Scientist: The target is a CENP-V/GFA domain-containing protein from Alphaproteobacteria.

Target sequence: MSEDKKIKAGSCLCGAVKFEVAGPLREIIMCHCTMCQKSSGHHFAATAANTTDLHVSDSGSLKWFKSSEYAERGFCSSCGSSLFWRMHGRDTTSILMGSFDEDIKLPVSSHVFMGERKSYYTPDASIIGHDTYPKGS

Starting nanobody, numbered sequentially along its chain: QVQLQESGGGLVEAGGSLRLSCLGSGLKYPLFIRGWFRQAPGKEREFVASIFMFYHETNYADSVKGRFTISRDNAKNTVYLQMSSLKPEDTAVYYCAGEDGHGRTVWGQGTQVTVSS

This is the structural model for those sequences.
């Protein structure tokens, strides 16, 4: 069995929202934009899974905030944990790395919107960072 | 001020093609994502297609998959929508939109696409 076939579980802080992923995960992207800062309290580290591989169980605690015309942010209404991000038309759902129950061994592929980074922290210099986004590829 | 400007709309017969362009100018903040929405008379505005500005991902509404292609040219600050196999139900005003890292949406003025049967 490949590593991508193992079930990876996660939850919000209070446990009212639980999820399992039974498929491959995208490499981690660190986003330093202002919306990601405000929604997470720092900067945003996320992987993504095919939405059909993501199985969520809750008792009505999972809510979606329309954060933009393109996207919604999933959170637990009981405890406030930020868990997910999704876009119109996308067949994947982004999952905040902190919501997984176990340590998920995935590489960080890049940092984006580094020009909006606050000065209180220094990202790992060995990972490619973009002031906004990758160009020309 | 004009921050996003659409062009390329017009009248076309069913089965035909059009290419819409969305030029950005005067943008003070980088955009995460740009894309297209459309609104037909008497209907709500609906999502058509989007493209990320920081990696190569495109997304489409189910109604246009396989017929429309979104692309970008960052050097020209332009996003395109190639529309093919057009149907009368594609008739709408098409709006270009982009979003920055502060949650602000920038909209174009819209361009009319009319598909005759």
């Amino acid at each position: 069995m490949s590593e991508d076939k193992k079930i990876k579980a996660g939850s919000c802080l209070c446990g009212a929202v639980k999820f399992e992923v039974a498929g491959p995960l995208r490499e981690i992207i660190m986003c330093h934009c202002t919306m990601c800062q405000k929604s997470s309290g720092h900067h945003f580290a996320a992987t993504a899974a095919n939405t059909t591989d993501l199985h969520v169980s809750d008792s009505g605690s999972l809510k979606w905030f329309k954060s933009s015309e393109y996207a919604e942010r999933g959170f637990c209404s009981s405890c406030g944990s930020s868990l997910f991000w999704r876009m119109h038309g996308r067949d994947t759902t982004s999952i905040l790395m902190g919501s997984f129950d176990e340590d998920i061994k995935l590489p960080v592929s890049s940092h984006v919107f580094m020009g909006e980074r606050k000065s209180y922290y220094t990202p790992d210099a060995s990972i490619i960072g973009h002031d906004t986004y990758p160009k020309g590829s | 001020q004009v921050q996003l400007q659409e062009s390329g709309g017009g009248l076309v017969e069913a089965g035909g093609s059009l290419r819409l362009s969305c030029l950005g100018s005067g943008l003070k903040y980088p955009l995460f994502i740009r894309g297209w929405f459309r609104q037909a008379p008497g209907k709500e505005r609906e999502f058509v297609a989007s493209i990320f500005m920081f990696y190569h991902e495109t997304n489409y509404a189910d109604s246009v998959k396989g017929r429309f292609t979104i692309s970008r040219d960052n050097a020209k600050n332009t996003v395109y929508l190639q529309m093919s196999s057009l149907k009368p139900e594609d008739t709408a005003v098409y709006y270009c939109a982009g979003e920055d890292g502060h949650g602000r949406t920038v909209w174009g003025q819209g361009t009319q696409v009319t598909v005759s049967s």

Colleague: The structures and binding outcomes are all computational estimates, and none has been measured.

Scientist: What happens when the binder takes E57Y and G98R?

Colleague: The variant ranks far worse than the starting design, which remains the reference. In CDR2, E57 forms a salt bridge with the target's R90, which tyrosine cannot do. In CDR3, G98 only grazes the target's Y70, and arginine may be too large there. No reliable pose emerges, so both explanations are inferences.

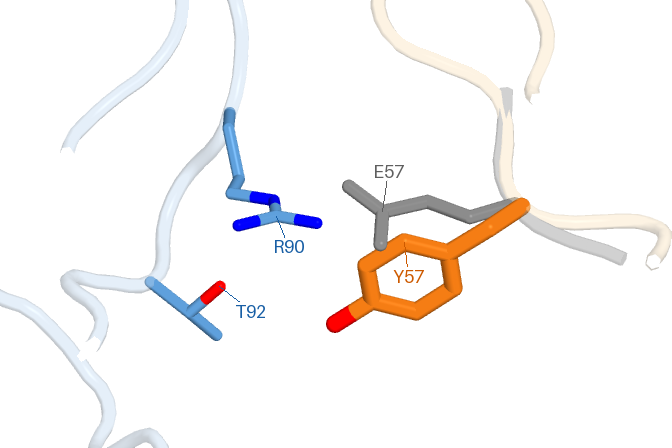
E57Y is overlaid on the reference pose near R90 and T92, with the old side chain gray, the new one orange and target residues blue. Here and below, any dashes link polar atoms that lie close in one sampled model; the discussion ignores those that don't recur across predictions.

Scientist: How about I33Y with A97L?

Colleague: Predicted affinity decreases sharply. The binder's I33, in CDR1, rests against the target's Y70 and M87, while A97 in CDR3 touches Y70 and hydrogen-bonds to it through the backbone. Both replacements add bulk around that tyrosine and may crowd it, though the variant's placement is too uncertain to tell.

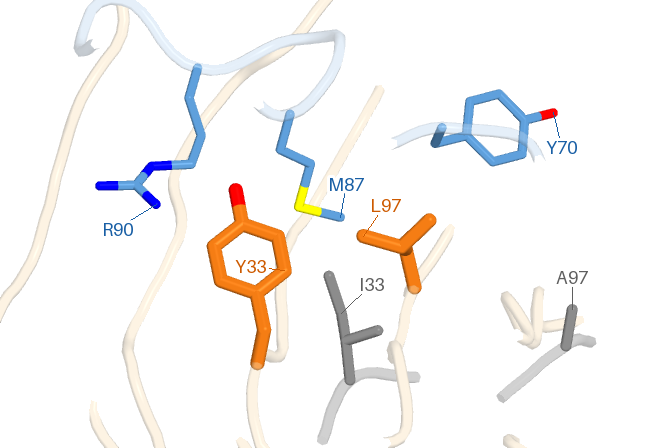
I33Y and A97L are shown with the target's Y70, M87 and R90.

Scientist: And G35E together with F52Y?

Colleague: That pair ranks far worse, with no dependable pose. The backbone of the binder's G35, in CDR1, hydrogen-bonds to the target's Y70, and glutamate might force a charge into that close fit. F52 in CDR2 lies against the target's W85, M87 and R90, where an added hydroxyl may lack a partner.

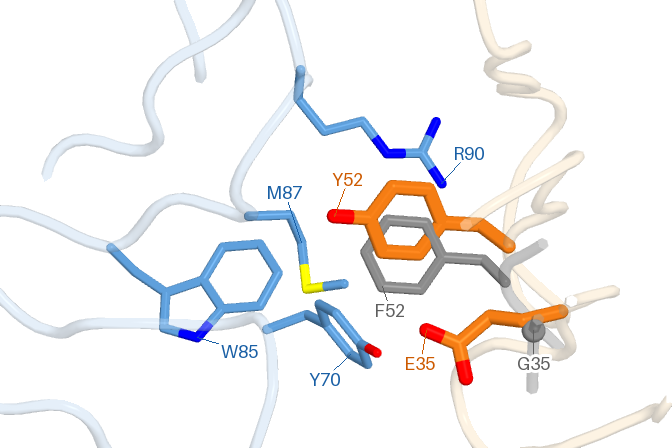
F52Y and G35E appear with the target's Y70, W85, M87 and R90.

Scientist: What do F54S and G103F do?

Colleague: Predicted affinity increases, and this variant becomes the reference. In CDR2, F54 lay against the target's V112, F113 and Y133, whereas serine just brushes Y133 and G136. In CDR3, G103 hardly reached the target's M35, but phenylalanine settles against C33, M35 and F113, a hydrophobic patch well suited to a ring. A salt bridge also appears between the binder's framework K65 and the target's D91. Moving the aromatic contact to CDR3 may seat the binder better, but neither replacement is tested alone.

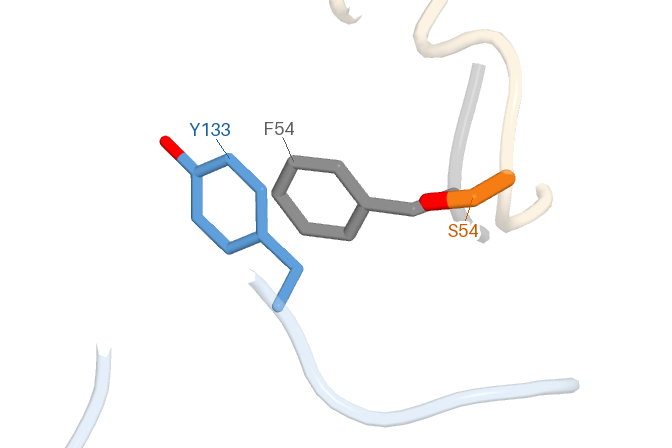
F54S is shown near the target's Y133, with the previous binder overlaid on the new pose.

Scientist: Suppose we add G35P and E99L.

Colleague: The result ranks far worse and cannot be placed with confidence. Proline lacks a backbone NH and constrains the chain, so it could disrupt the bond from the binder's G35 to the target's Y70. E99 in CDR3 lies against Y70 and hydrogen-bonds to the target's S68, a bond that leucine's side chain cannot make.

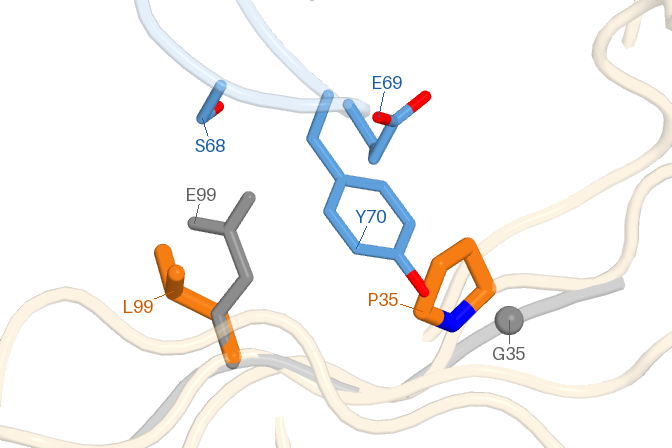
E99L and G35P are laid onto the reference pose beside the target's S68, E69 and Y70.

Scientist: What about G35E, G98S and E99D?

Colleague: There is a large decrease in predicted affinity, again without a trustworthy pose. Aspartate keeps the charge of the binder's E99 but may be too short to reach the target's S68. Both glycines sit by the target's Y70, where there may be little room for side chains. Any of these replacements could be responsible.

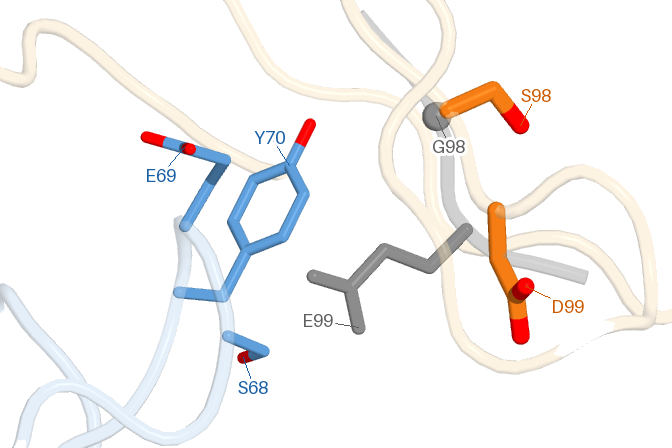
E99D and G98S are overlaid on the reference pose near the target's S68, E69 and Y70.

Scientist: How does F52Y fare alongside E99S?

Colleague: It ranks far worse, and no convincing complex is predicted. The binder's F52 now lies against the target's M87 and Y133, where a plain nonpolar ring may fit best. Serine at 99 probably lacks the length to cover the target's Y70 and reach S68. Every replacement so far at 52 or 99 accompanies a large loss, though always with other changes.

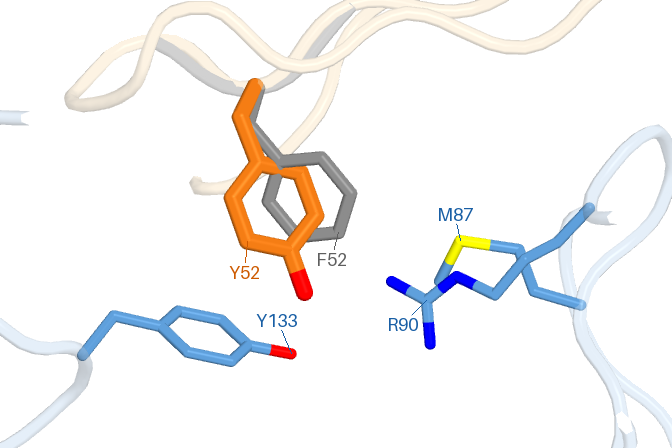
F52Y is laid onto the reference pose among the target's M87, R90 and Y133.

Scientist: Next come I33L and G101D.

Colleague: This variant ranks better and takes over as the reference. Leucine keeps isoleucine's contacts with the target's Y70 and M87, offering a different shape at the same size. In CDR3, G101 only skimmed the target's E116, while aspartate rests against T132. It also brings a negative charge close to E116, which would normally be unfavorable. A snugger leucine or the T132 contact may outweigh that, but their effects cannot be separated.

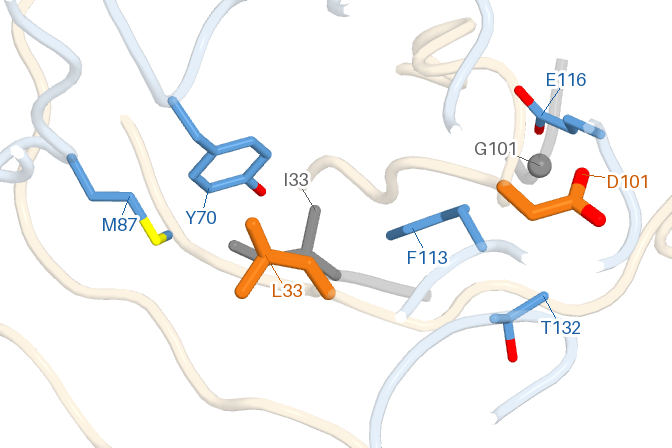
I33L and G101D are shown with the target's Y70, M87, F113, E116 and T132.

Scientist: What comes of F32I and H102R?

Colleague: Predicted affinity is essentially unchanged, so the reference stays. In CDR1, F32 contacts the target's T132 and Y133, and isoleucine contacts F113 and Y133 instead, apparently an even hydrophobic trade. In CDR3, H102 has no lasting contact. Arginine could complement the charge of the target's E116, but it scarcely reaches it.

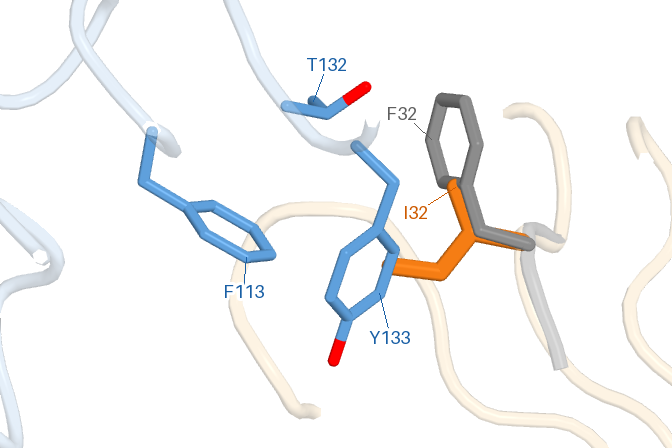
F32I appears beside the target's F113, T132 and Y133.

Scientist: And S50Y, A97F and D101E?

Colleague: Together they rank far worse. The binder's S50, in CDR2, sits against the target's Y70, and the backbone of A97 bonds to that same residue, so large rings at these positions could crowd it out. Glutamate at 101 might also push its charge nearer the target's E116. Without a reliable pose, these remain possibilities.

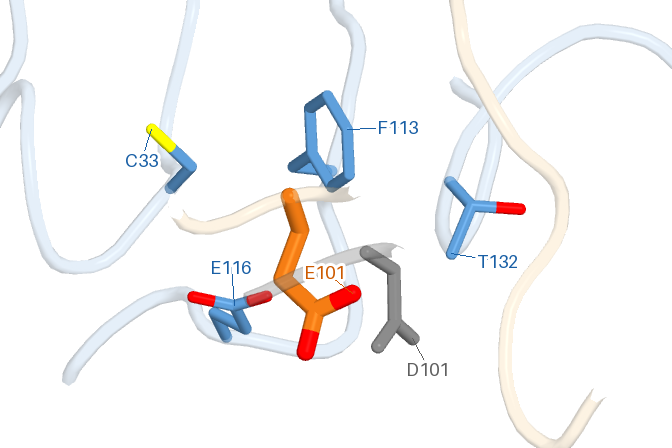
D101E is shown with the target's C33, F113, E116 and T132.

Scientist: What if CDR2 takes S54E and H56R?

Colleague: The ranking is about level, and neither is kept. In the current reference, the binder's S54 hydrogen-bonds to the backbone of the target's P134 and makes a backbone-to-backbone bond with G136. Glutamate loses the first but retains the second, which may be enough. Neither histidine nor arginine at 56 holds a steady contact with the target.

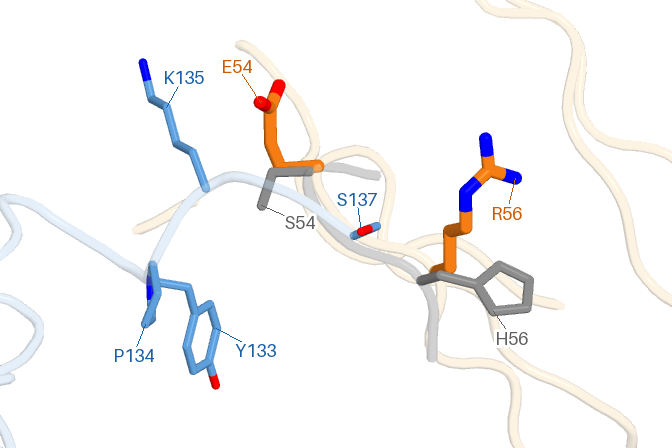
S54E and H56R appear near the target's Y133, P134, K135 and S137.

Scientist: How do F32Y and T105E compare with the reference?

Colleague: Predicted affinity decreases steeply. Tyrosine at 32 lies against the target's F113 and Y133, much as isoleucine did, and adds a backbone hydrogen bond to Y133. In CDR3, T105 rests on the target's E69. Glutamate keeps that contact and bonds to E69's backbone, but puts like charges side by side. Repulsion is a plausible cause, although the tyrosine cannot be cleared. Extra hydrogen bonds do not guarantee a better rank.

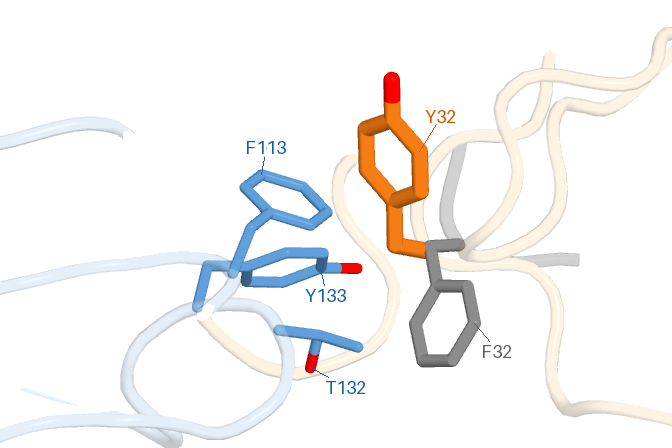
F32Y is shown against the target's F113, T132 and Y133.

Scientist: What about F32I, R34M and H102R?

Colleague: This combination ranks better and becomes the reference. F32I and H102R made no clear difference on the same background, so the gain points to R34M in CDR1, at least in their company. The binder's I32 again meets the target's F113 and Y133, and R102 brushes E116. Arginine and methionine at 34 both make only glancing contact with the target's Y70, so contacts do not explain the gain. This position usually faces a nanobody's core, where methionine may better support the neighboring L33 and G35.

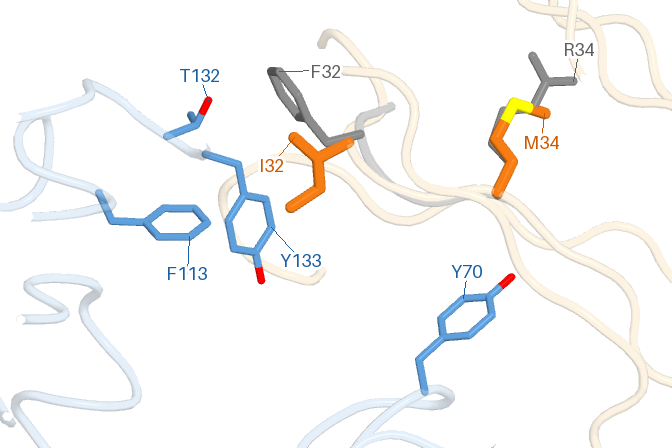
F32I and R34M are shown with the target's Y70, F113, T132 and Y133.

Scientist: What follows from S54K, Y55I and D101S?

Colleague: Predicted affinity decreases. Lysine at 54 loses the hydrogen bonds to the target's P134 and G136, including the one glutamate preserved. The binder's Y55 lay against the target's Y133, which isoleucine only grazes. D101 has light contacts with the target's F113, E116 and T132, and serine retains just the one with E116. A looser hold by CDR2 on the target's C-terminal stretch may contribute.

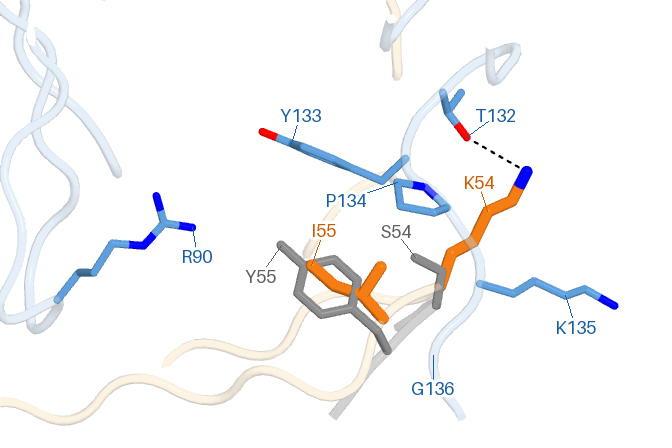
S54K and Y55I appear with the target's R90, T132, Y133, P134, K135 and G136.

Scientist: And A97V with D101S?

Colleague: It ranks worse, so the reference stands. Valine keeps the backbone bond to the target's Y70 and adds packing against it, while serine has the same faint contacts as aspartate. Elsewhere, the binder's K65 loses its salt bridge to the target's D91, and T105 loses contact with E69. The branched valine may nudge the binder aside, but D101S occurs in this loss and the previous one, so it could also matter.

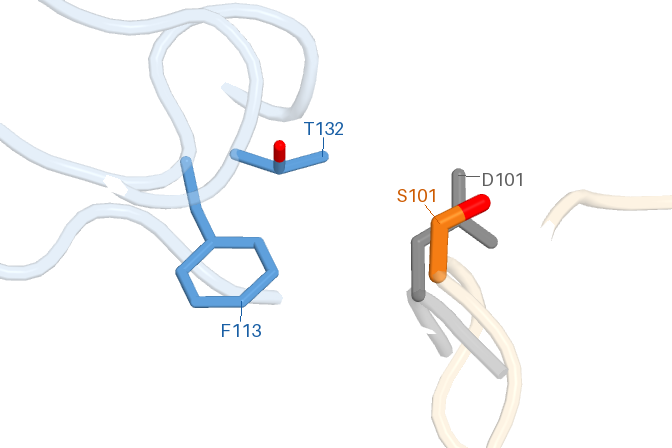
D101S is shown near the target's F113 and T132.

Scientist: Which design is best overall?

Colleague: The one carrying F32I, I33L, R34M, F54S, G101D, H102R and G103F. It ranks far better than the start, and its predicted interface is moderately confident.

Its sequence is: QVQLQESGGGLVEAGGSLRLSCLGSGLKYPLILMGWFRQAPGKEREFVASIFMSYHETNYADSVKGRFTISRDNAKNTVYLQMSSLKPEDTAVYYCAGEDDRFRTVWGQGTQVTVSS

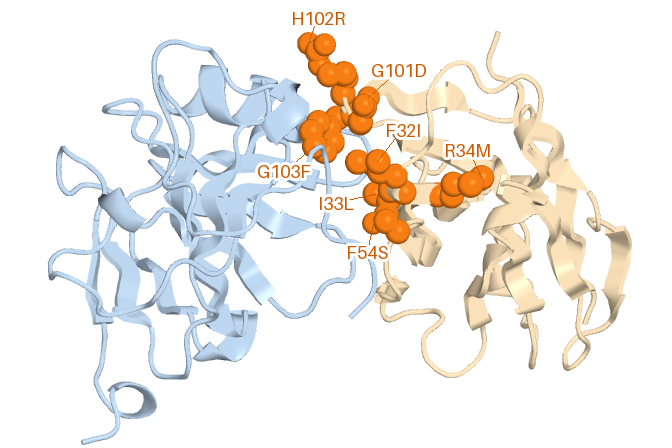
The whole final complex shows the target in pale blue, the binder in pale orange and the side chains that differ from the start as orange spheres.

Scientist: So what does this target want from a binder?

Colleague: The predictions favor a close fit around the target's Y70. On the binder, that means small residues at 35, 50, 97 and 98, leucine at 33 with methionine beside it at 34, and the framework rings of F37 and F47. They also favor hydrophobic cover, with the binder's F103 on the target's C33, M35 and F113, and its I32, F52 and Y55 around Y133.

The preferred polar links join the binder's E99, E57 and K65 to the target's S68, R90 and D91, respectively, and the binder's S54 to the backbone of P134 and G136. The predictions argue against bulk or proline around Y70, replacing E99, and an acidic side chain facing the target's E69. Since the replacements come in groups, most of these preferences are inferred rather than isolated.